# Mutating a minibinder against ubiquinone biosynthesis O-methyltransferase

The target was ubiquinone biosynthesis O-methyltransferase from *Dechloromonas aromatica*.

Target sequence: MLNADQAELDKFGELAHRWWDPNSEFKPLHDINPLRIDWIDQAISLAGKRVLDVGCGGGLLSEGMAVRGANVTGIDLSEKPLGVAKLHLLETGQKVDYRKISVEELAEQMPGEFDAVTCLEMLEHVPNPSSVITACARLVKPGGQVFLSTLNRNPKSYLFAVIGAEYVLQMLPKGTHDYARFIKPSELARWAKMANLEPEELVGMSYNPLTKKYSLGKDTSVNYLMRTIRHV

Starting binder: SLSLEERKEKVRELLEFMKEYIRENGDSDVVQEKFAKLTLIFMQMNPEYGAAFYRLVENGEISDELVDFMVEFLQ

Computed backbone of the complex, before any changes:
Amino acid sequence: MLNADQAELDKFGELAHRWWDPNSEFKPLHDINPLRIDWIDQAISLAGKRVLDVGCGGGLLSEGMAVRGANVTGIDLSEKPLGVAKLHLLETGQKVDYRKISVEELAEQMPGEFDAVTCLEMLEHVPNPSSVITACARLVKPGGQVFLSTLNRNPKSYLFAVIGAEYVLQMLPKGTHDYARFIKPSELARWAKMANLEPEELVGMSYNPLTKKYSLGKDTSVNYLMRTIRHV
Amino acid sequence: SLSLEERKEKVRELLEFMKEYIRENGDSDVVQEKFAKLTLIFMQMNPEYGAAFYRLVENGEISDELVDFMVEFLQ
Repeated sequence: MLNADQAELDKFGELAHRWWDPNSEFKPLHDINPLRIDWIDQAISLAGKRVLDVGCGGGLLSEGMAVRGANVTGIDLSEKPLGVAKLHLLETGQKVDYRKISVEELAEQMPGEFDAVTCLEMLEHVPNPSSVITACARLVKPGGQVFLSTLNRNPKSYLFAVIGAEYVLQMLPKGTHDYARFIKPSELARWAKMANLEPEELVGMSYNPLTKKYSLGKDTSVNYLMRTIRHV
Repeated sequence: SLSLEERKEKVRELLEFMKEYIRENGDSDVVQEKFAKLTLIFMQMNPEYGAAFYRLVENGEISDELVDFMVEFLQ
């Protein structure tokens, strides 16, 4: 271990422990993670597969897929989440190849190298979602699968619906901006098809307050996951 | 336009309203479902901000981090 690795331990150690504690304030990420892993695994059988996790964050999905036997590369542009992800690998000894690189740049380096690509909860943050989808399609092998998820609803609009528009209007400054996008399933499907990805499955994520459990189902009104297959 | 401190004050008022709303209505299945989905949306946007929002929903905690996030989110 180099001195730089000790400095990262000092810098991100507490955040990494909270991030990876399934009973912490990060609990919702842990609750949904098995659903996403199972959904992917049922489609491609992860063991032995080479998988790219685009927007890997703190590494929950990447490590979950690696535990299932996948050879995982995780990419993100954000230093702090990647620091959390890398620190957790040191603690657990799991193998994931984490890189700070854009998906477009990686597509120039490694076209057609992955059996599957995941790009979950990232598209709403990028100025050009179509560019990201095209890059994912380039990175996956012909006949390989690309798994996508994003918001089907404006986050501010959902907040307004939850607490009542009149309260928000009284409190907000004029000219509020949306910095997070939402993408209709028909728009995502169109962009996928333009990139030679055929939509095969559409599911939503729901919460049951009686059981306090998330599940995949037919309600895509707030968020959704889309499985696509690259044309041969 | 509002100064940063004025925006933080308005955001704190909004967060106190949400805290009270959750306290008064938190037994409702519909309210629980809506706030769970909202928490997940914020987690998807930024995990640390979602975590701060989770603490508001679960514990009634309004942190400086949550205020900063909401100022940015509502701008």

Every structure and outcome here came from computational prediction, not from an assay.

## Round 1: p.Leu14Phe/p.Ala36Gly

This variant's affinity was estimated to be lower than that of the starting binder, which remained the reference. In binder helix 1, Leu14 had rested on target Met171, whereas the larger Phe14 met target Leu159 and Val168. In helix 2, Gly36 exchanged packing against target Tyr207 for a backbone hydrogen bond to target Tyr214. Either the added bulk or glycine's poor helix propensity could have been responsible.

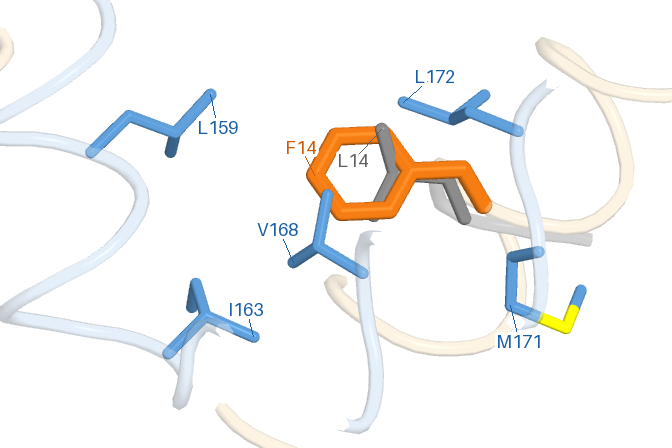
p.Leu14Phe near target Leu159, Val168 and Met171, with the old side chain gray, the new one orange and target residues blue. The close-ups each come from a single predicted structure, whose polar contacts are dashed; the description keeps to bonds found in a majority of the models.

## Round 2: p.Met43Ile/p.Met45Tyr

These helix 2 mutations left predicted binding about as strong as the reference's and were not kept. Of Met43's target partners, Phe26, Pro28 and Leu29, isoleucine retained only Leu29. Tyr45 left target Pro155, Tyr179 and Ala180 for a neighboring patch, hydrogen bonding to target Arg181. Gains and losses may have canceled.

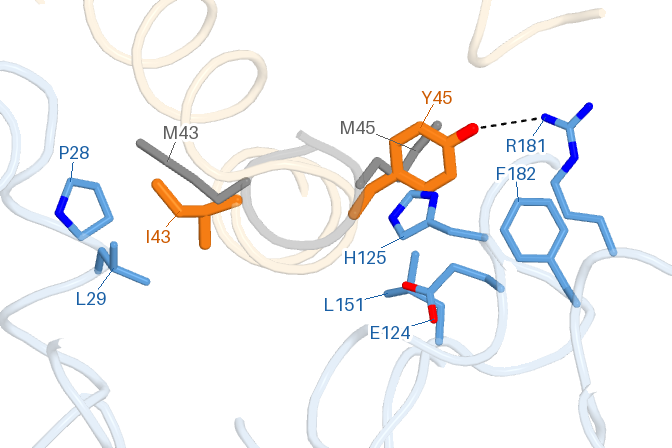
p.Met43Ile/p.Met45Tyr with target Pro28, Leu29, His125 and Arg181.

## Round 3: p.Gln44His

With p.Gln44His, modeled affinity rose slightly, and the variant became the reference. Like glutamine, this helix 2 histidine lay against target Glu121 and made a backbone hydrogen bond to target His125. Its ring may have suited the acidic neighborhood, and binder Leu14 newly reached target Ile163, but the contacts offered no clear explanation.

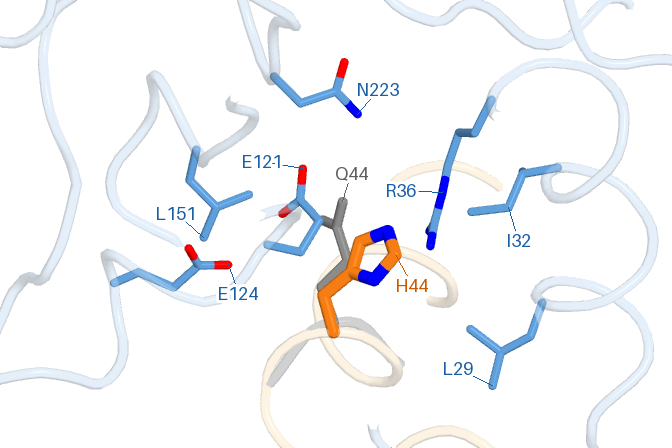
p.Gln44His with target Glu121, Glu124 and Leu151.

## Round 4: p.Asp29Pro

Introducing p.Asp29Pro was predicted to lower binding, so the reference stood. This residue, early in helix 2, shifted from target Pro209 to Leu210. Farther away, binder Met43 and Pro47 both lost target Phe26, suggesting a repositioning that new hydrogen bonds from binder His44 did not repay.

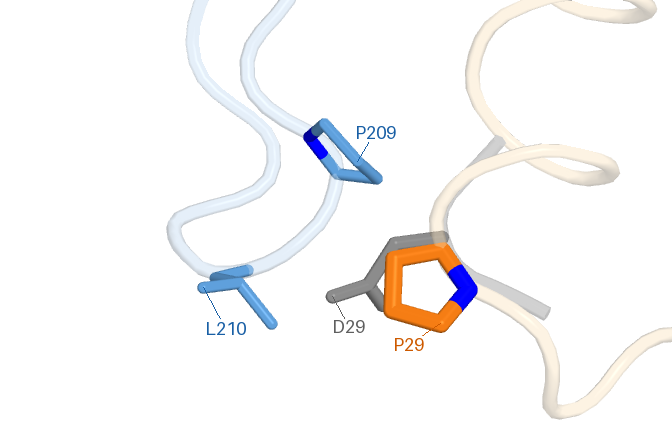
p.Asp29Pro beside target Pro209 and Leu210.

## Round 5: p.Asp29Val/p.Ala51Arg

For computed binding, this pair was harmful and was dropped. Val29 kept target Pro209 and added Leu210. In helix 3, Arg51 preserved alanine's contacts with target Glu25 and Phe26 and formed a salt bridge with the former. It also approached target Arg18, whose like charge may have offset that attraction.

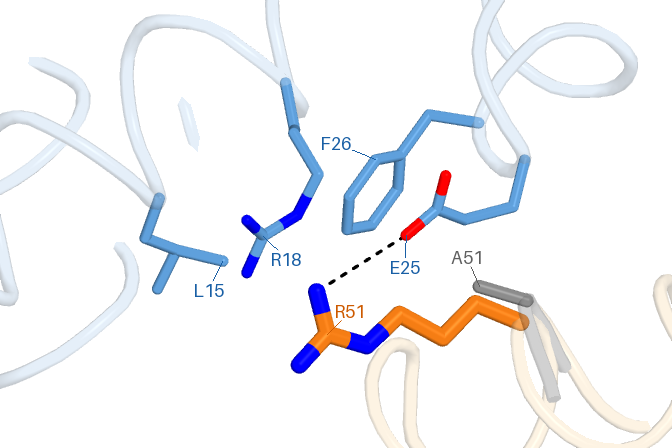
p.Ala51Arg with target Arg18, Glu25 and Phe26.

## Round 6: p.Met43Leu/p.Ala51Asn

When these mutations entered the reference, predicted binding declined sharply, and neither was retained. Met43 and Ala51 had together covered target Glu25, Phe26, Pro28 and Leu29. The variant could not be placed reliably on the target, so its contacts could not explain the loss.

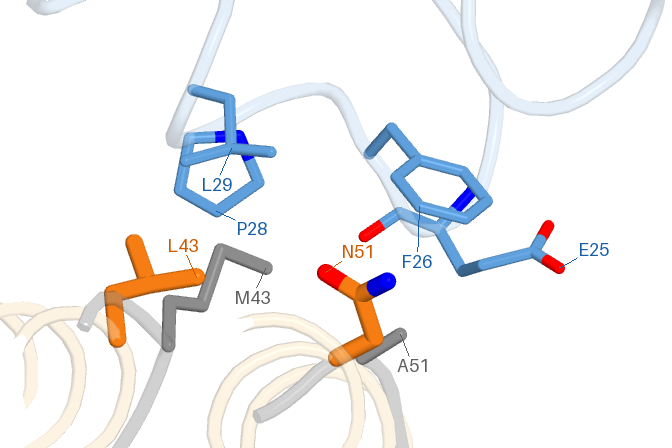
p.Met43Leu/p.Ala51Asn with target Glu25, Phe26, Pro28 and Leu29.

## Round 7: p.His44Val/p.Gln75Ser

The variant's estimated affinity was below the reference's, and it was set aside. Val44 still touched target Glu121, but the backbone hydrogen bond to target His125 passed to binder Met45. At the binder's C-terminus, Ser75 moved a backbone hydrogen bond from target Lys156 to Tyr179. Valine may have been too small to replace histidine, although this round did not separate the mutations.

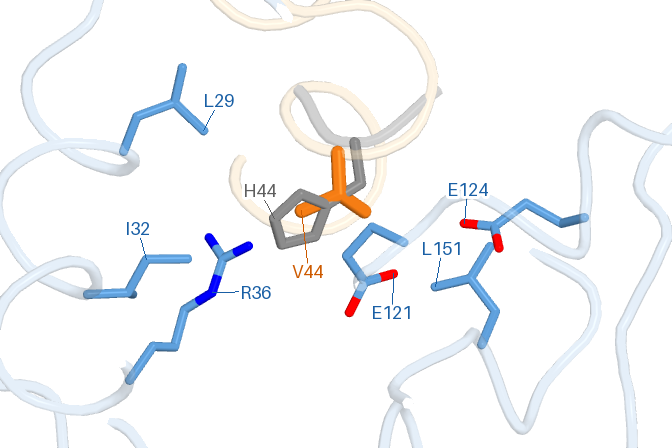
p.His44Val with target Glu121, Glu124 and Leu151.

## Round 8: p.Leu2Tyr/p.Met45His

This pair rendered the binder less potent in the prediction and was discarded. In the N-terminal loop, Tyr2 merely grazed target Gln170, as leucine had grazed target Pro173. His45 abandoned target Pro155 for His125, so the loss of methionine's nonpolar packing was a plausible cost.

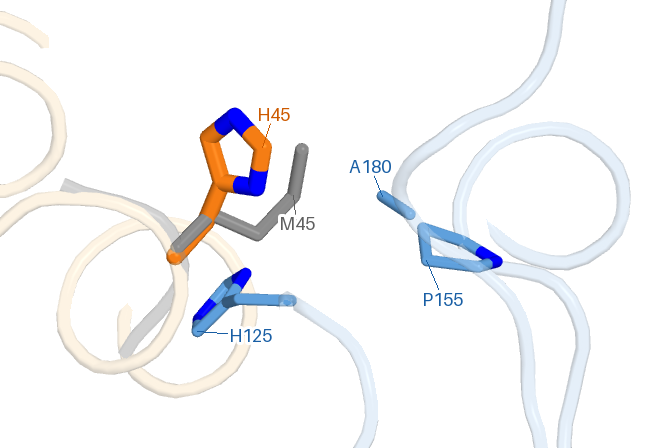
p.Met45His with target His125, Pro155 and Ala180.

## Round 9: p.Glu13Lys/p.Lys37Asn

For this variant, computed affinity rose, making it the new reference. Position 13 in helix 1 stayed at the fringe, near target Met171. In helix 2, Asn37 gave up lysine's salt bridge with target Asp219 but kept the packing against target Tyr158, hydrogen bonded to it and touched target Val222. A short, neutral amide may have fitted better than a long, charged chain, though neither mutation was tested alone.

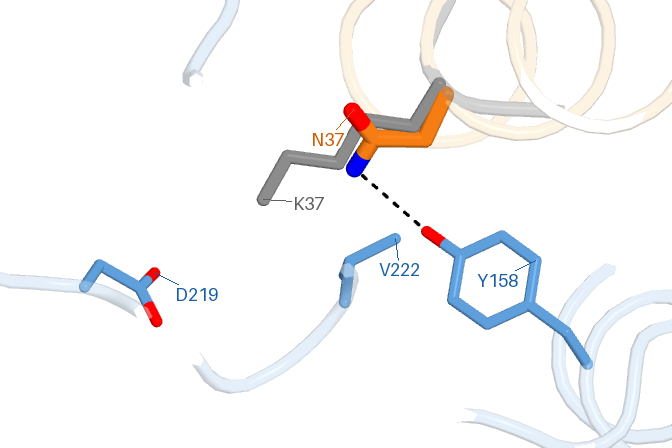
p.Lys37Asn with target Tyr158, Asp219 and Val222.

## Round 10: p.Phe73Leu/p.Leu74Ile

Introducing these helix 4 mutations was expected to leave binding intact, and the reference was unchanged. Leu73 retained target Pro155 and Lys156, while Ile74 kept target Leu172 and took over Leu159 from binder position 73. This surface apparently accepted more than one hydrophobic shape.

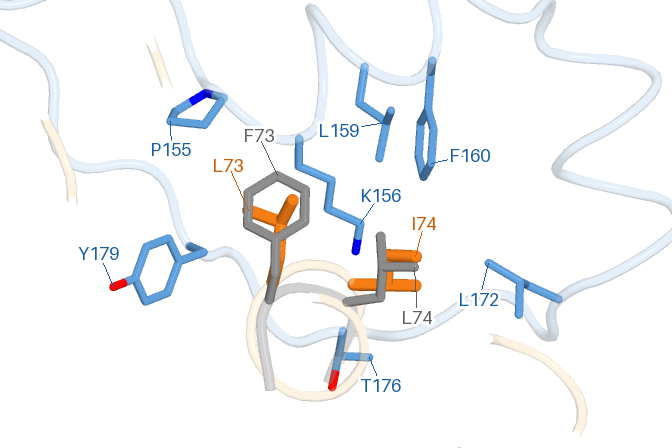
p.Phe73Leu/p.Leu74Ile with target Pro155, Lys156, Leu159 and Leu172.

## Round 11: p.Phe17Tyr/p.Asp29Pro

For predicted binding, the pair was slightly beneficial, and both were carried forward. In helix 1, Tyr17 preserved the ring's contact with target Tyr167 and added a hydrogen bond to the backbone of target Ile163. Pro29 this time stayed on target Pro209. Because proline alone had been unfavorable, the new hydroxyl was the likelier contributor, although the reference had since changed.

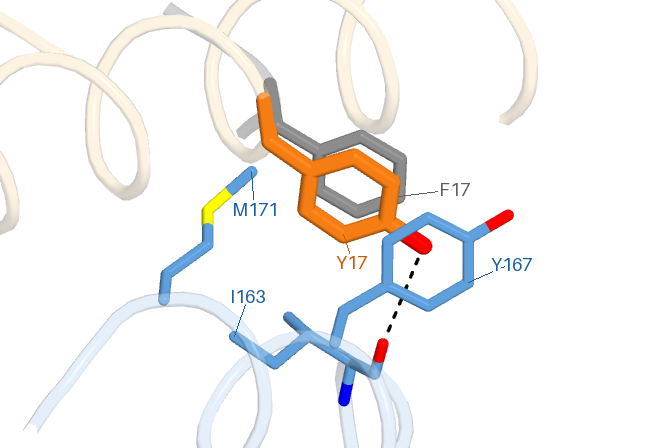
p.Phe17Tyr with target Ile163, Tyr167 and Met171.

## Round 12: p.Met18Ile/p.Met43Phe

When these mutations were introduced, modeled binding improved, giving a new reference. Ile18 in helix 1 kept target Ile163 but released Leu159. Phe43 met the same target residues as methionine, Phe26, Pro28 and Leu29, while binder His44 gained a hydrogen bond to target Glu124. A rigid ring may have filled the nonpolar patch better, but the credit belonged to the pair.

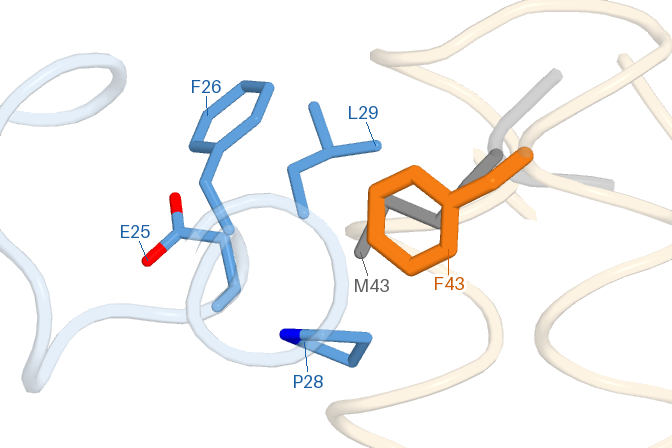
p.Met43Phe with target Phe26, Pro28 and Leu29.

## Round 13: p.Phe43Tyr

The p.Phe43Tyr variant's affinity was estimated to be lower than the reference's, so phenylalanine stayed. Tyrosine hydrogen bonded to the backbone of target Glu25 but lost target Phe26. The new bond probably did not cover the cost of disturbed packing and of stripping water from a hydroxyl.

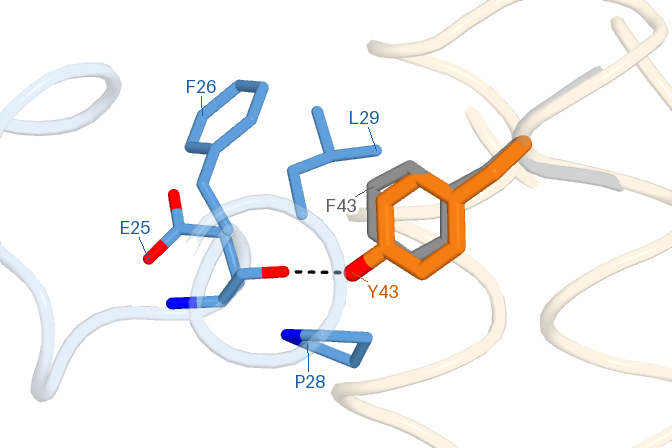
p.Phe43Tyr with target Glu25, Phe26, Pro28 and Leu29.

## Round 14: p.His44Ile/p.Arg55Trp

These mutations left the binder about equally potent in the prediction and were not adopted. Ile44 replaced the hydrogen bond to target Glu124 with packing, keeping target Glu121, Leu151 and the backbone bond to His125. In helix 3, Trp55 lay against target Ser24 and Glu25, shedding both a salt bridge with Glu25 and an unfavorable approach to target Arg18. These exchanges may have balanced out.

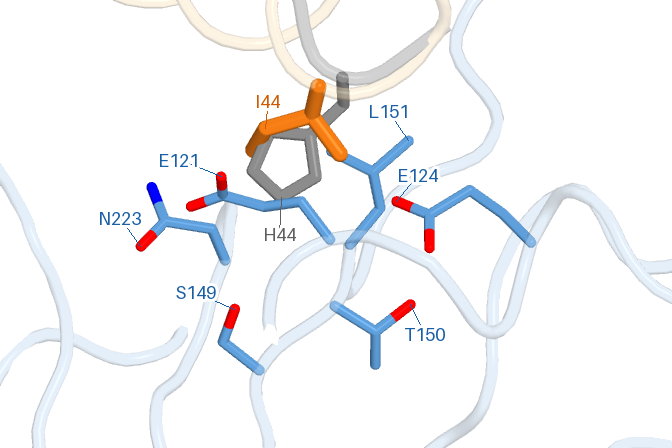
p.His44Ile with target Glu121, Glu124 and Leu151.

## Round 15: p.Gln75Ser

With p.Gln75Ser alone, computed affinity stayed level, and the reference stood. Serine kept the backbone hydrogen bond to target Lys156 and added contact with target Pro173. This tolerance pointed to Val44 as the liability in round 7, albeit in a different background.

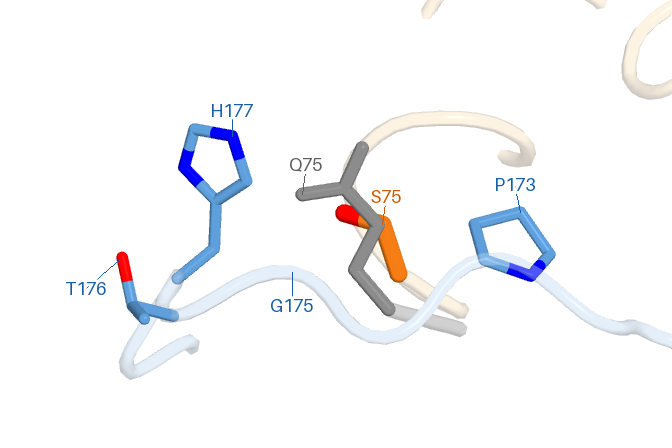
p.Gln75Ser with target Pro173, Thr176 and His177.

## Round 16: p.Gln32Leu/p.Phe73Met

When this pair was introduced, predicted binding held steady, and neither mutation was kept. Leu32 in helix 2 touched target Pro209, as glutamine had. Met73 only brushed target Pro155 and Lys156, suggesting that phenylalanine's closer packing there was dispensable.

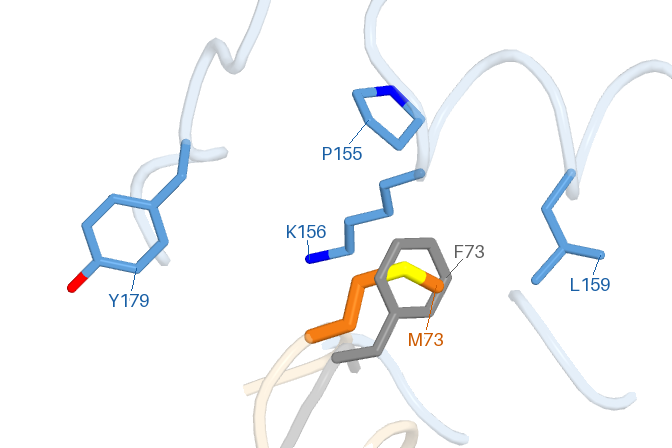
p.Phe73Met with target Pro155, Lys156, Leu159 and Tyr179.

## The final design and the target's preferences

The best design was the round 12 reference, p.Glu13Lys/p.Phe17Tyr/p.Met18Ile/p.Asp29Pro/p.Lys37Asn/p.Met43Phe/p.Gln44His. Its interface was confidently modeled, and its predicted binding was far better than the starting binder's.

Final binder: SLSLEERKEKVRKLLEYIKEYIRENGDSPVVQEKFANLTLIFFHMNPEYGAAFYRLVENGEISDELVDFMVEFLQ

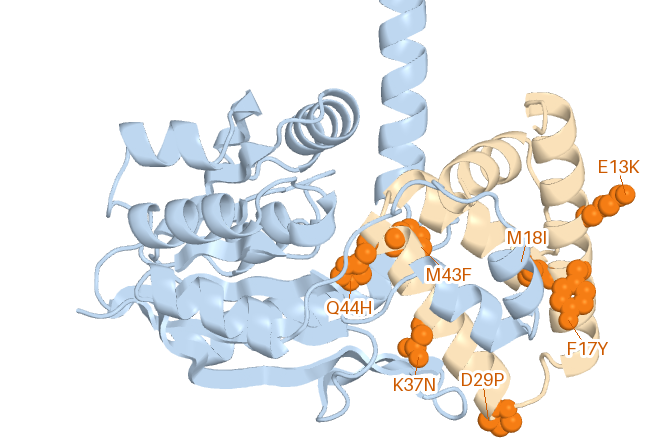
The final complex, with the target pale blue, the binder pale orange and side chains that differ from the start as orange spheres.

Binder helix 2 carried most of the interface, with its unmutated Leu38, Leu40 and Ile41 against nonpolar target side chains. The predictions favored designs with phenylalanine at 43, against target Phe26, Pro28 and Leu29, and asparagine at 37, hydrogen bonded to target Tyr158. In helix 1, they favored Tyr17 and Ile18 around target Ile163. Each of these four arrived with a second mutation, so their individual value remained an inference. Histidine at 44 gave a slight gain alone, and isoleucine appeared tolerable there. Binder positions 32 and 73 to 75 accepted the substitutions tried.

The predictions disfavored tyrosine at 43 and, within pairs, Phe14 with Gly36, Val44, His45, Arg51 and especially Leu43 with Asn51. Pro29 was unfavorable alone, despite its place in the final design. Overall, the favored designs added hydrogen bonds while preserving the nonpolar packing around them.